Redesigning an antibody against a Nocardia ANTAR domain-containing protein

The target is an ANTAR domain-containing protein from Nocardia, or possibly one domain of it: MTIYANSRSMTSSVTVEWAWRAARSEPAWRLSWLPHHLTREQARAGMELAELLGRTDSVADNQEQARADALAGALGLTVQAALSVLHQRMYDRHPRD

The starting antibody Fv, numbered sequentially along each chain, is: VH: EVQLVESGGGLVQPGGSLRLSCAASGFTFSKYYMSWVRQAPGKGLEWVSVIAKLNITFYADSVKGRFTISRHNSKNTLYLQMNSLRAEDTAVYYCARDNYGFDVWGQGTTVTVSS VL: DIVMTQSPSFLSASVGDRVTITCRASQGINSKRLAWYQQKPGKAPKLLIYAADRLESGVPSRFSGSGSGTEFTLTISSLQPEDFATYYCQQFQNLDSTTFGQGTKLEIK

Modelled complex:
């Protein structure tokens, strides 16, 4: 288990991205790497996608692209758009250290 | 020693196709994003395409729909399939490794698109 | 869509001079996504500076970078004969676009 969730927040043991409940009515959730309010299910999908695209071993050697596409689709994104945002955030935190 | 070597350049007529290859050695190829960058004669550098995690690809607008980047990780090889070539595609094509900037470059392969 | 404009486009200087090359972005960029390259005639480019101000391994310490927002500079503190080359800045704010400056050709008197 890498995502830890309760009624107010979602955190991860493998990514610094997180989600929180910001409003009382749906869409009630926010995600650290997207600007819009999300449903809880969308926030969970965003957390899972951040973990998947943050893995160093995910380059090209398995069938996880279909899962990435599905998670991005749940957020209304292409996987290309999601990776562009997440890559910038990872790059800005760890510039070769 | 870390090295990238391009091949497959040549003379081709407009509308034609060409496939470039880039052989990588001296590093764990599968761990890096890889790009193609081109330089027209006497001109500056122009980014063409990148292949990222999960073979997710991005293209410059000038080549989108005509060029396809791909890689074969077990062969340590990057490819660029170029279709519907135009005179403005004439350039030296470099492959480059991304490590917070393009820290390794090949020596380039020349593509000439001319009738 | 971020246009990178270098100045000057052409520069002539003497050995020992301090040289500054400027790169202006058409909109603000994160300095961690700016790099500088040197290219000698007939050769591939070589990375000099990454993250705007970090020196690439093996690059002489006379090279330095600075800047933020829309203005970035490459400085050569004491020009050497082997520094004859064209210099490019690069932004890579997003994976779906990266742009280079038009280049600065440096001639040694």
């Amino acid at each position: 288990m890498t995502i830890y969730a309760n009624s107010r927040s979602m955190t991860s043991s493998v990514t610094v991205e997180w989600a929180w409940r910001a409003a009382r009515s749906e869409p009630a959730w926010r995600l650290s790497w997207l600007p819009h309010h999300l449903t809880r299910e969308q926030a969970r999908a965003g957390m899972e996608l951040a973990e998947l695209l943050g893995r160093t071993d995910s380059v090209a050697d398995n069938q996880e692209q279909a899962r990435a596409d599905a998670l991005a689709g749940a957020l209304g994104l292409t996987v290309q758009a999601a990776l562009s945002v997440l890559h910038q955030r990872m790059y800005d935190r760890h510039p070769r250290d | 020693e870390v090295q990238l070597v391009e091949s497959g350049g040549g003379l081709v007529q407009p509308g034609g196709s060409l496939r470039l290859s880039c052989a990588a050695s001296g590093f764990t190829f599968s761990k890096y994003y890889m790009s193609w960058v081109r330089q027209a004669p006497g001109k500056g550098l122009e980014w063409v395409s990148v292949i990222a995690k999960l073979n997710i690809t991005f293209y410059a607008d000038s080549v989108k729909g005509r060029f396809t980047i791909s890689r074969h990780n077990s062969k340590n090889t990057l490819y660029l399939q170029m279709n519907s070539l135009r005179a403005e595609d004439t350039a030296v094509y470099y492959c480059a490794r991304d490590n917070y900037g393009f820290d390794v470059w090949g020596q380039g392969t020349t593509v000439t698109v001319s009738s | 869509d971020i246009v990178m404009t270098q100045s000057p486009s052409f520069l002539s200087a003497s050995v020992g001079d301090r040289v500054t090359i400027t790169c202006r972005a058409s909109q603000g960029i994160n300095s961690k996504r700016l790099a500088w390259y040197q290219q000698k005639p007939g050769k591939a480019p070589k990375l000099l500076i990454y993250a705007a101000d970090r020196l690439e391994s093996g690059v002489p310490s006379r090279f330095s970078g600075s800047g933020s927002g829309t203005e970035f500079t490459l400085t050569i503190s004491s020009l050497q004969p082997e520094d004859f080359a064209t210099y490019y800045c690069q932004q890579f704010q997003n994976l779906d676009s990266t742009t280079f400056g038009q280049g600065t050709k440096l001639e040694i008197k």

Every structure and binding effect described here is predicted by computer, not measured in a laboratory.

Does changing heavy-chain Asn55 to Ile, Ile56 to Met and Tyr100 to Lys lose or gain predicted affinity relative to the starting design?

Result: It loses a great deal of predicted affinity. Originally, Asn55 rests against target Ala60, Ile56 against target Val79, Gln80 and Leu83, and Tyr100 against target Tyr91, Pro95 and Arg96. The variant cannot be placed reliably, so its new contacts are unknown. The starting design remains the parent sequence, the best so far, on which the next trial builds.

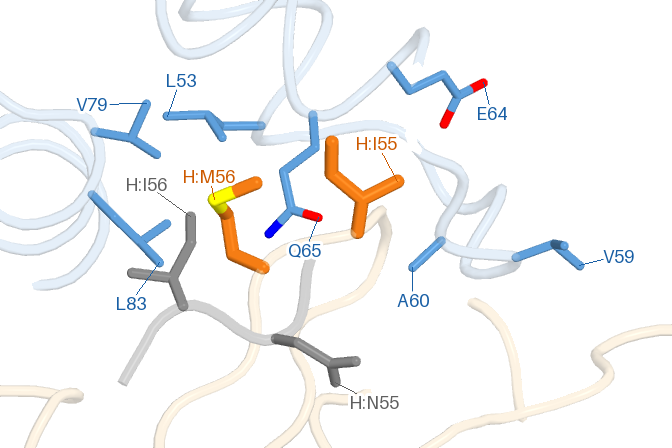
Heavy-chain Ile56 to Met and Asn55 to Ile near target Ala60, Val79 and Leu83, with old side chains gray, new ones orange and target residues blue. Only one of the repeated predictions is pictured each time, with dashes for its possible hydrogen bonds; some don't hold up in repeat predictions, and the text doesn't count them.

Does a variant with heavy-chain Asn55 to Ile and Tyr100 to Ile retain, exceed or fall short of the parent sequence's predicted binding?

Result: It falls far short, with no dependable modelled complex. Isoleucine is hydrophobic but lacks the flat ring that Tyr100 lays against target Tyr91 and Pro95. That may matter, although both trials so far also share Asn55 to Ile.

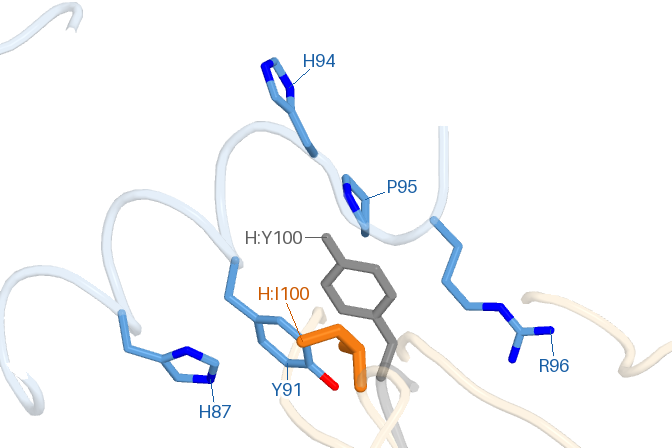
Heavy-chain Tyr100 to Ile, overlaid on the earlier design's pose, near target Tyr91, Pro95 and Arg96.

Should heavy-chain Tyr100 to Pro, with light-chain Asn30 to Tyr and Glu56 to Asp, count as a predicted gain of binding?

Result: No, predicted binding drops sharply, and the arrangement becomes uncertain. In the parent sequence, Asn30 hydrogen-bonds to target Asp92 and Glu56 forms a salt bridge with target Arg96. Both links may be disturbed, while proline removes an aromatic ring and constrains the loop's backbone.

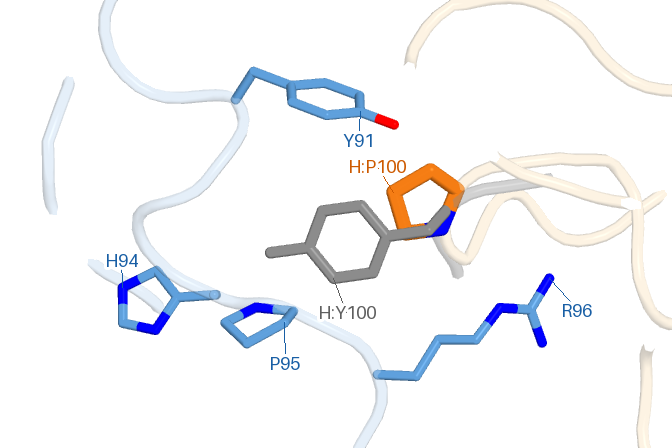
Heavy-chain Tyr100 to Pro near target Tyr91, His94, Pro95 and Arg96.

Is the variant with light-chain Arg33 to Phe, Glu56 to Tyr and Leu95 to Ile expected to bind the target better or worse than the parent sequence?

Result: Neither; predicted binding is about the same. Phe33 still touches target Gln88 but gives up arginine's hydrogen bonds there and its salt bridge to target Asp92. Tyr56 loses the bridge to target Arg96. Meanwhile, Ile95 adds contact with target Ser84, and the antibody backbone finds new hydrogen bonds to target Gln80 and His87. Gains may offset losses, and the parent sequence stays.

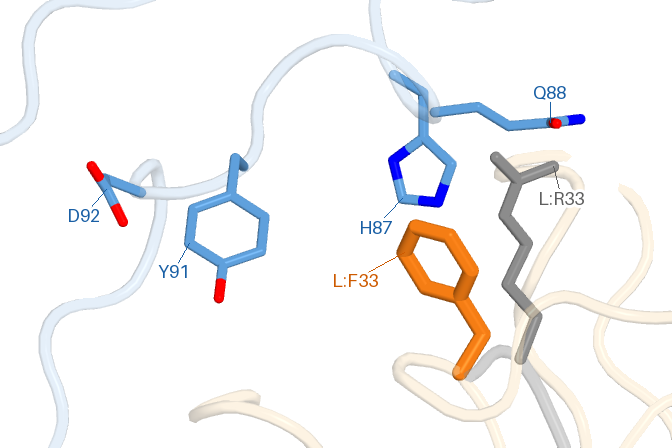
Light-chain Arg33 to Phe near target Gln88, Tyr91 and Asp92.

In the model, do heavy-chain Tyr33 to Arg, Leu54 to Trp and Tyr100 to Phe tighten or loosen the complex?

Result: They greatly loosen the modelled complex, leaving no trustworthy contacts to inspect. Before, Tyr33 leans on target His87 and the backbone of Leu54 hydrogen-bonds to target Gln65. New charge at the first site or bulk at the second could interfere, but this trial cannot separate the substitutions.

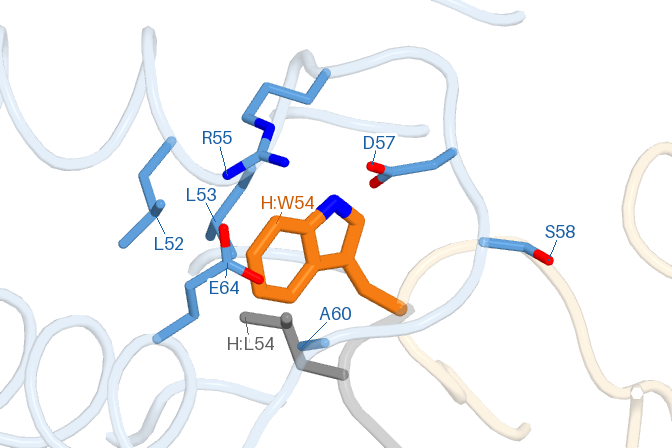
Heavy-chain Leu54 to Trp near target Leu52, Leu53 and Glu64.

Is predicted affinity lost or gained with heavy-chain Asn99 to Thr and Tyr100 to Phe?

Result: Predicted affinity is lost, and no clear binding position emerges. Asn99 originally bonds to target Arg96 through its own backbone. Threonine has the same backbone atoms, but its branched side chain might favor another loop shape. Removing the neighboring tyrosine's hydroxyl could also contribute.

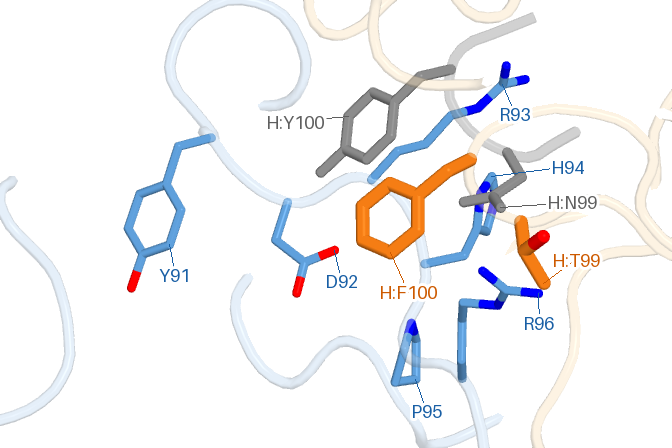
Heavy-chain Tyr100 to Phe and Asn99 to Thr near target Tyr91 through Arg96.

With heavy-chain Tyr33 to Ser and light-chain Tyr50 to Glu, does computed binding match, exceed or fall short of the parent sequence's?

Result: Computed binding falls far short. Tyr33 lies against target His87, and Tyr50 against target Arg96. Glutamate might look like a natural partner for arginine, but the variant yields no convincing complex, perhaps because neither replacement supplies a ring's broad surface.

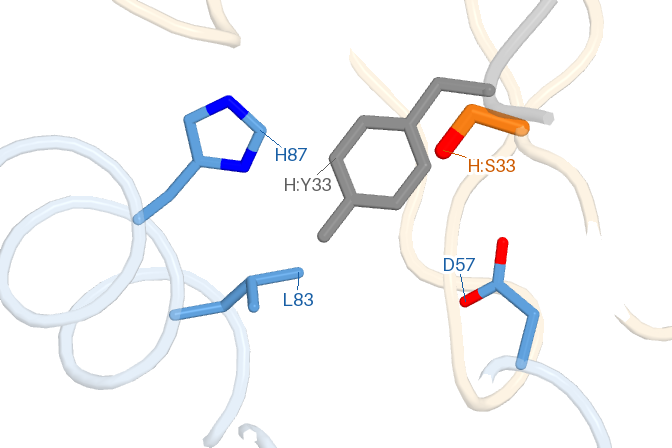
Heavy-chain Tyr33 to Ser near target Asp57, Leu83 and His87.

Is heavy-chain Tyr100 to Phe with light-chain Asn94 to Gly a gain-of-binding variant in the model?

Result: No, predicted binding is roughly neutral. Phe100 keeps contact with target Tyr91 and Arg96 but not Pro95. Gly94 loses the hydrogen bond to target Gln88 and only grazes target Ser84. The tyrosine hydroxyl thus seems dispensable, which casts suspicion on the other substitutions in the earlier Phe100 variants. The parent sequence is unchanged.

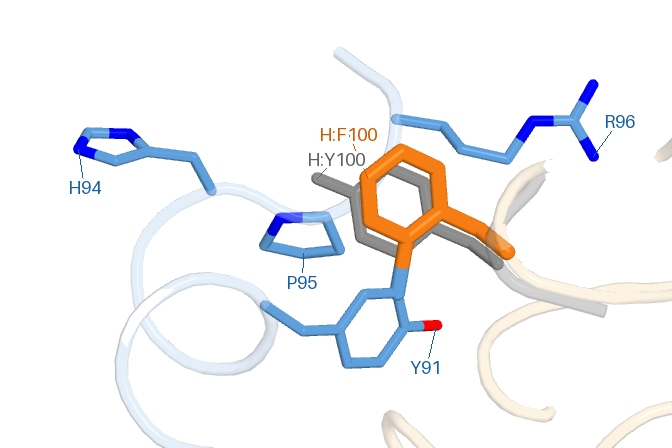
Heavy-chain Tyr100 to Phe near target Tyr91, Pro95 and Arg96.

Is a variant with heavy-chain Leu54 to Tyr and light-chain Tyr50 to Lys and Asn94 to Arg predicted to bind better or worse?

Result: Much worse; predicted binding drops and the new contacts are unresolved. Lysine replaces the ring beside target Arg96 with a like charge, which may repel it. A large aromatic again replaces Leu54, whose backbone bonds to target Gln65, so the cause is ambiguous.

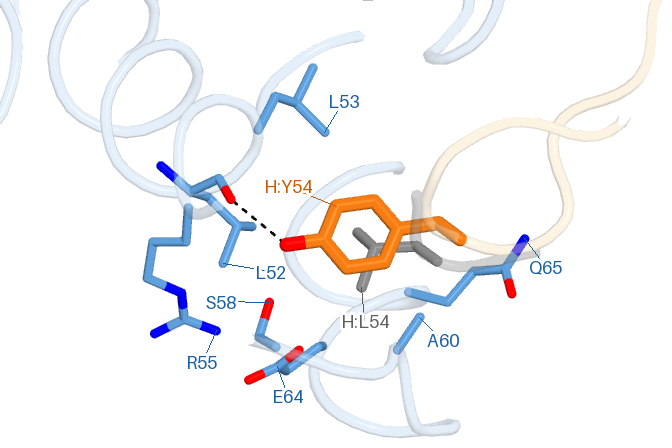
Heavy-chain Leu54 to Tyr near target Leu52, Glu64 and Gln65.

Does the modelled complex tighten or loosen with heavy-chain Phe58 to Asn and light-chain Phe92 to Ala?

Result: It loosens severely in the model, with no settled orientation. Phe58 originally covers target Gln80 and Leu83, while Phe92 meets target Tyr91. Shrinking both probably sacrifices hydrophobic packing in separate parts of the interface.

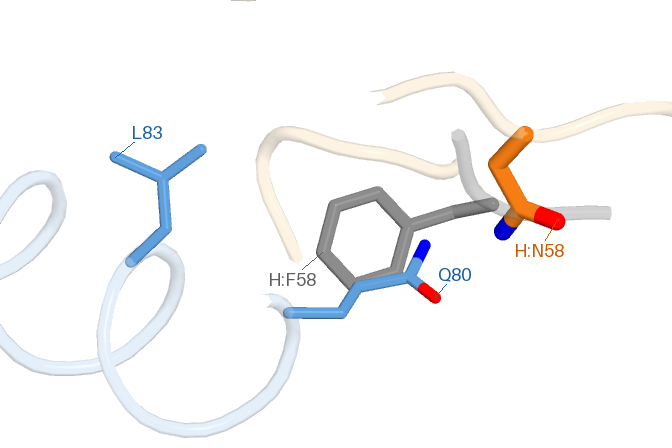
Heavy-chain Phe58 to Asn near target Gln80 and Leu83.

Do heavy-chain Lys53 to Phe and Tyr100 to Asp lower or raise predicted affinity?

Result: They lower predicted affinity greatly, and the antibody's placement is doubtful. Lys53 normally touches target Leu53 and Leu83 and hydrogen-bonds to the backbone of target Leu53 and Arg55. A rigid ring may fit that site poorly, or the small, charged aspartate may fail to replace Tyr100's packing.

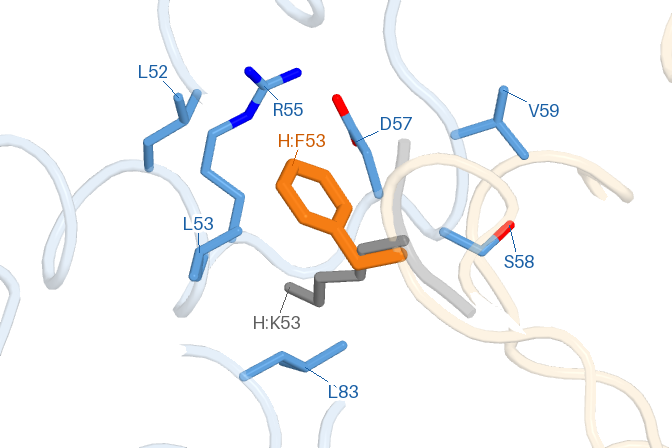
Heavy-chain Lys53 to Phe near target Leu53, Arg55 and Leu83.

Does pairing heavy-chain Lys53 to Ile with light-chain Leu95 to Ile retain, exceed or fall short of the parent sequence's predicted binding?

Result: Predicted binding exceeds it. Ile53 gives up lysine's hydrogen bonds and nestles against target Leu53, Arg55 and Leu83, plausibly suiting this leucine-rich patch better than a charge does. Ile95 keeps target Leu83 and His87 and adds Ser84. Elsewhere, heavy-chain Asp98 gains a hydrogen bond to target Tyr91, while light-chain Gln93 loses its backbone bond to target Gln88. Neither substitution is tested alone, and both enter the parent sequence.

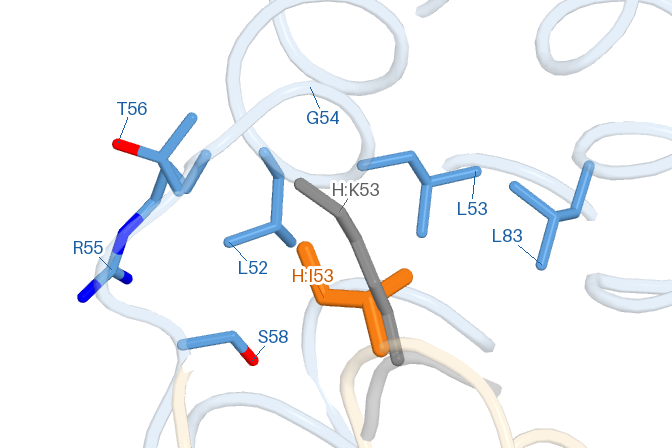
Heavy-chain Lys53 to Ile near target Leu53, Arg55 and Leu83.

Should heavy-chain Ser30 to Leu and Lys31 to Arg, with light-chain Asn94 to Arg, be considered a predicted gain?

Result: No, predicted binding is about level. Leu30 makes fuller contact with target Ser58 and Val59, and Arg94 hydrogen-bonds to target Gln88, while Arg31, like lysine, only brushes target Thr56 and Asp57. Light-chain Ile95 slips off target Leu83, possibly cancelling the gains. Nothing is carried forward.

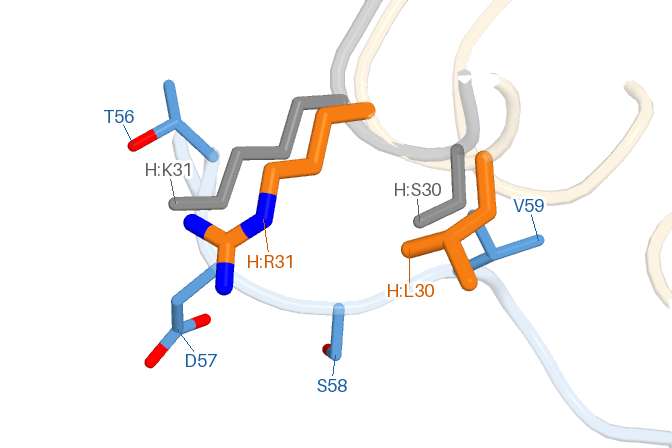
Heavy-chain Ser30 to Leu and Lys31 to Arg near target Thr56 through Val59.

Should we expect better or worse binding from heavy-chain Leu54 to Glu with light-chain Arg54 to Gln and Ile95 to Val?

Result: Far worse; predicted binding drops and the antibody sits differently. Heavy-chain Leu54 lies against target Leu52 and Glu64, where glutamate might be repelled. In the variant, Glu54 instead meets target Arg8, Trp20 and Ala22. Light-chain Val95 moves to target Trp18, and light-chain Gln54 bonds to target Arg93. With so much rearranged, no single substitution can be blamed.

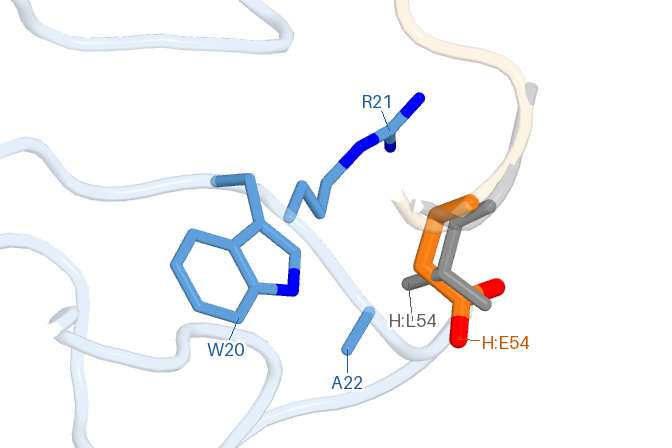
Heavy-chain Leu54 to Glu, with the old binder overlaid on the new pose, near target Trp20, Arg21 and Ala22.

In the model, do heavy-chain Lys31 to Arg and light-chain Asn94 to Arg and Asp96 to Glu tighten or loosen the complex?

Result: They tighten the modelled complex. Asn94 and Asp96 hardly reach the target, whereas Arg94 hydrogen-bonds to target Ser84 and Gln88, and Glu96 to target Ser84. Longer polar side chains appear to span the gap to this helix. Arg31 stays marginal, and light-chain Ile95 again leaves target Leu83. The earlier neutral trial with Arg31 and Arg94 hints that Glu96 matters, but it also carried heavy-chain Leu30. All three substitutions join the parent sequence.

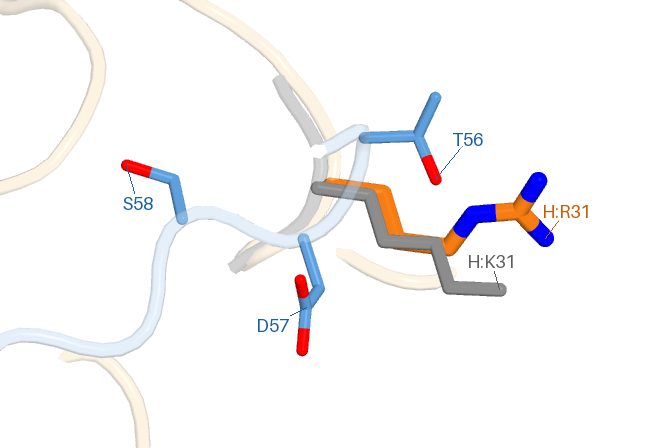
Heavy-chain Lys31 to Arg near target Thr56, Asp57 and Ser58.

Does the antibody lose or gain predicted affinity with heavy-chain Asn55 to Leu, Phe58 to Gln and Asp98 to Asn?

Result: It loses predicted affinity heavily, and its contacts cannot be assigned. In the parent sequence, Asn55 touches target Ala60 and Asp98 hydrogen-bonds to target Tyr91. Phe58 again gives way to a polar amide, which suggests, without proving, that target Gln80 and Leu83 favor the ring.

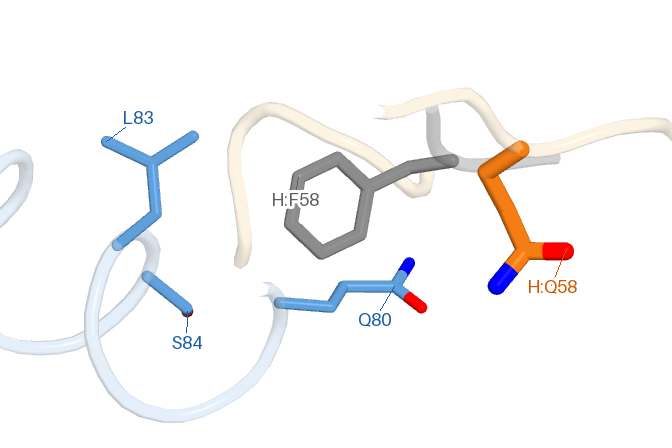
Heavy-chain Phe58 to Gln near target Gln80, Leu83 and Ser84.

Do heavy-chain Ile56 to Lys and light-chain Tyr50 to Arg leave computed binding level with, above or below the parent sequence's?

Result: Computed binding falls far below it, without a credible bound structure. Lysine brings charge to where Ile56 meets the hydrophobic target Val79 and Leu83, and arginine brings a like charge beside target Arg96. Either mismatch could explain the loss.

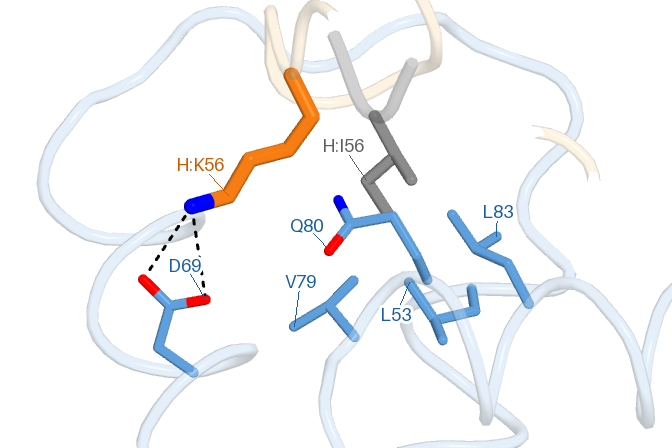
Heavy-chain Ile56 to Lys near target Val79, Gln80 and Leu83.

Do heavy-chain Ser30 to Leu and Tyr100 to Phe, with light-chain Glu56 to Met, amount to a predicted gain of binding?

Result: Yes, predicted binding improves, and all three are kept. Leu30 rests on target Ser58, and its backbone hydrogen bond shifts from that residue to target Val59. Phe100 keeps target Tyr91, trades target His94 and Pro95 for Met90 and Arg93, and bonds to target Arg96 through its backbone. Heavy-chain Arg31 and Tyr32 now engage target His94. Met56 gives up the salt bridge to target Arg96, and light-chain Asn30 and Lys32 lose hydrogen bonds to target Asp92. The benefit may come from this target loop settling differently, since Leu30 and Phe100 each also appear in a neutral variant.

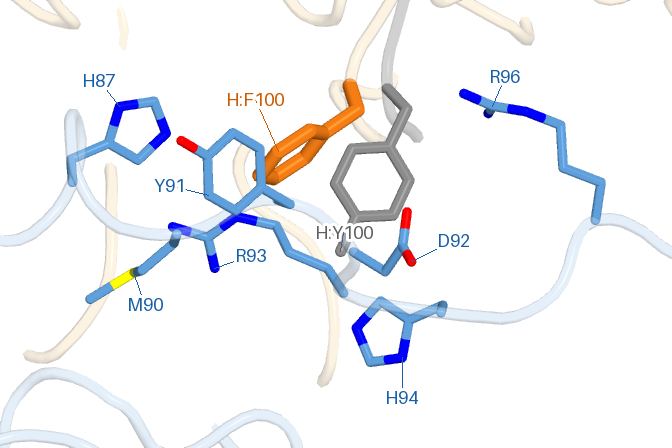
Heavy-chain Tyr100 to Phe near target Met90, Tyr91, Arg93 and Arg96.

This is the best design overall, predicted to bind far better than the start, with a confidently modelled interface. It carries heavy-chain Leu30, Arg31, Ile53 and Phe100 and light-chain Met56, Arg94, Ile95 and Glu96.

Its sequence is: VH: EVQLVESGGGLVQPGGSLRLSCAASGFTFLRYYMSWVRQAPGKGLEWVSVIAILNITFYADSVKGRFTISRHNSKNTLYLQMNSLRAEDTAVYYCARDNFGFDVWGQGTTVTVSS VL: DIVMTQSPSFLSASVGDRVTITCRASQGINSKRLAWYQQKPGKAPKLLIYAADRLMSGVPSRFSGSGSGTEFTLTISSLQPEDFATYYCQQFQRIESTTFGQGTKLEIK

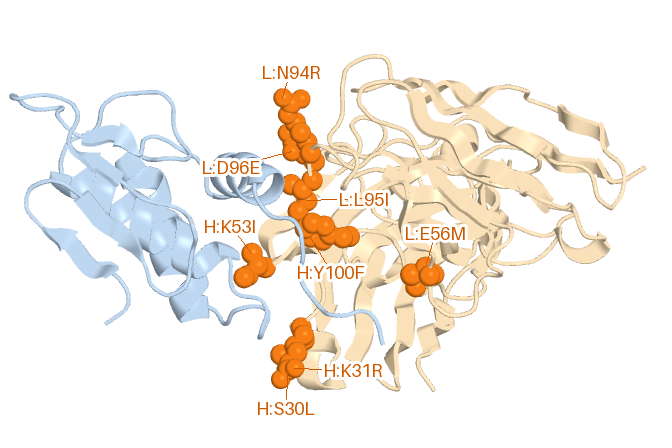
The whole final complex, with the target pale blue, the binder pale orange and side chains that differ from the start as orange spheres.

The predictions favor hydrophobic side chains over target Leu52, Leu53, Val79 and Leu83, supplied by heavy-chain Ile53, Leu54, Ile56 and Phe58. Along target Ser84, His87 and Gln88, they favor light-chain Ile95 among long polar side chains: light-chain Arg33, Arg94 and Glu96. The target loop from Met90 to Arg96 suits aromatic rings, namely heavy-chain Tyr32, Tyr33 and Phe100 and light-chain Tyr50, supported by hydrogen bonds from heavy-chain Asn99 and a salt bridge from heavy-chain Asp103 to target Arg96.

Because substitutions come in groups, the warnings are inferences. The predictions disfavor removing the rings at heavy-chain positions 33, 58 and 100, placing charge at light-chain position 50 or heavy-chain positions 54 and 56, putting aromatics at heavy-chain positions 53 and 54, and making heavy-chain Asn55 hydrophobic. Overall, they favor preserving the hydrophobic and aromatic packing, while individual hydrogen bonds and salt bridges can often be traded.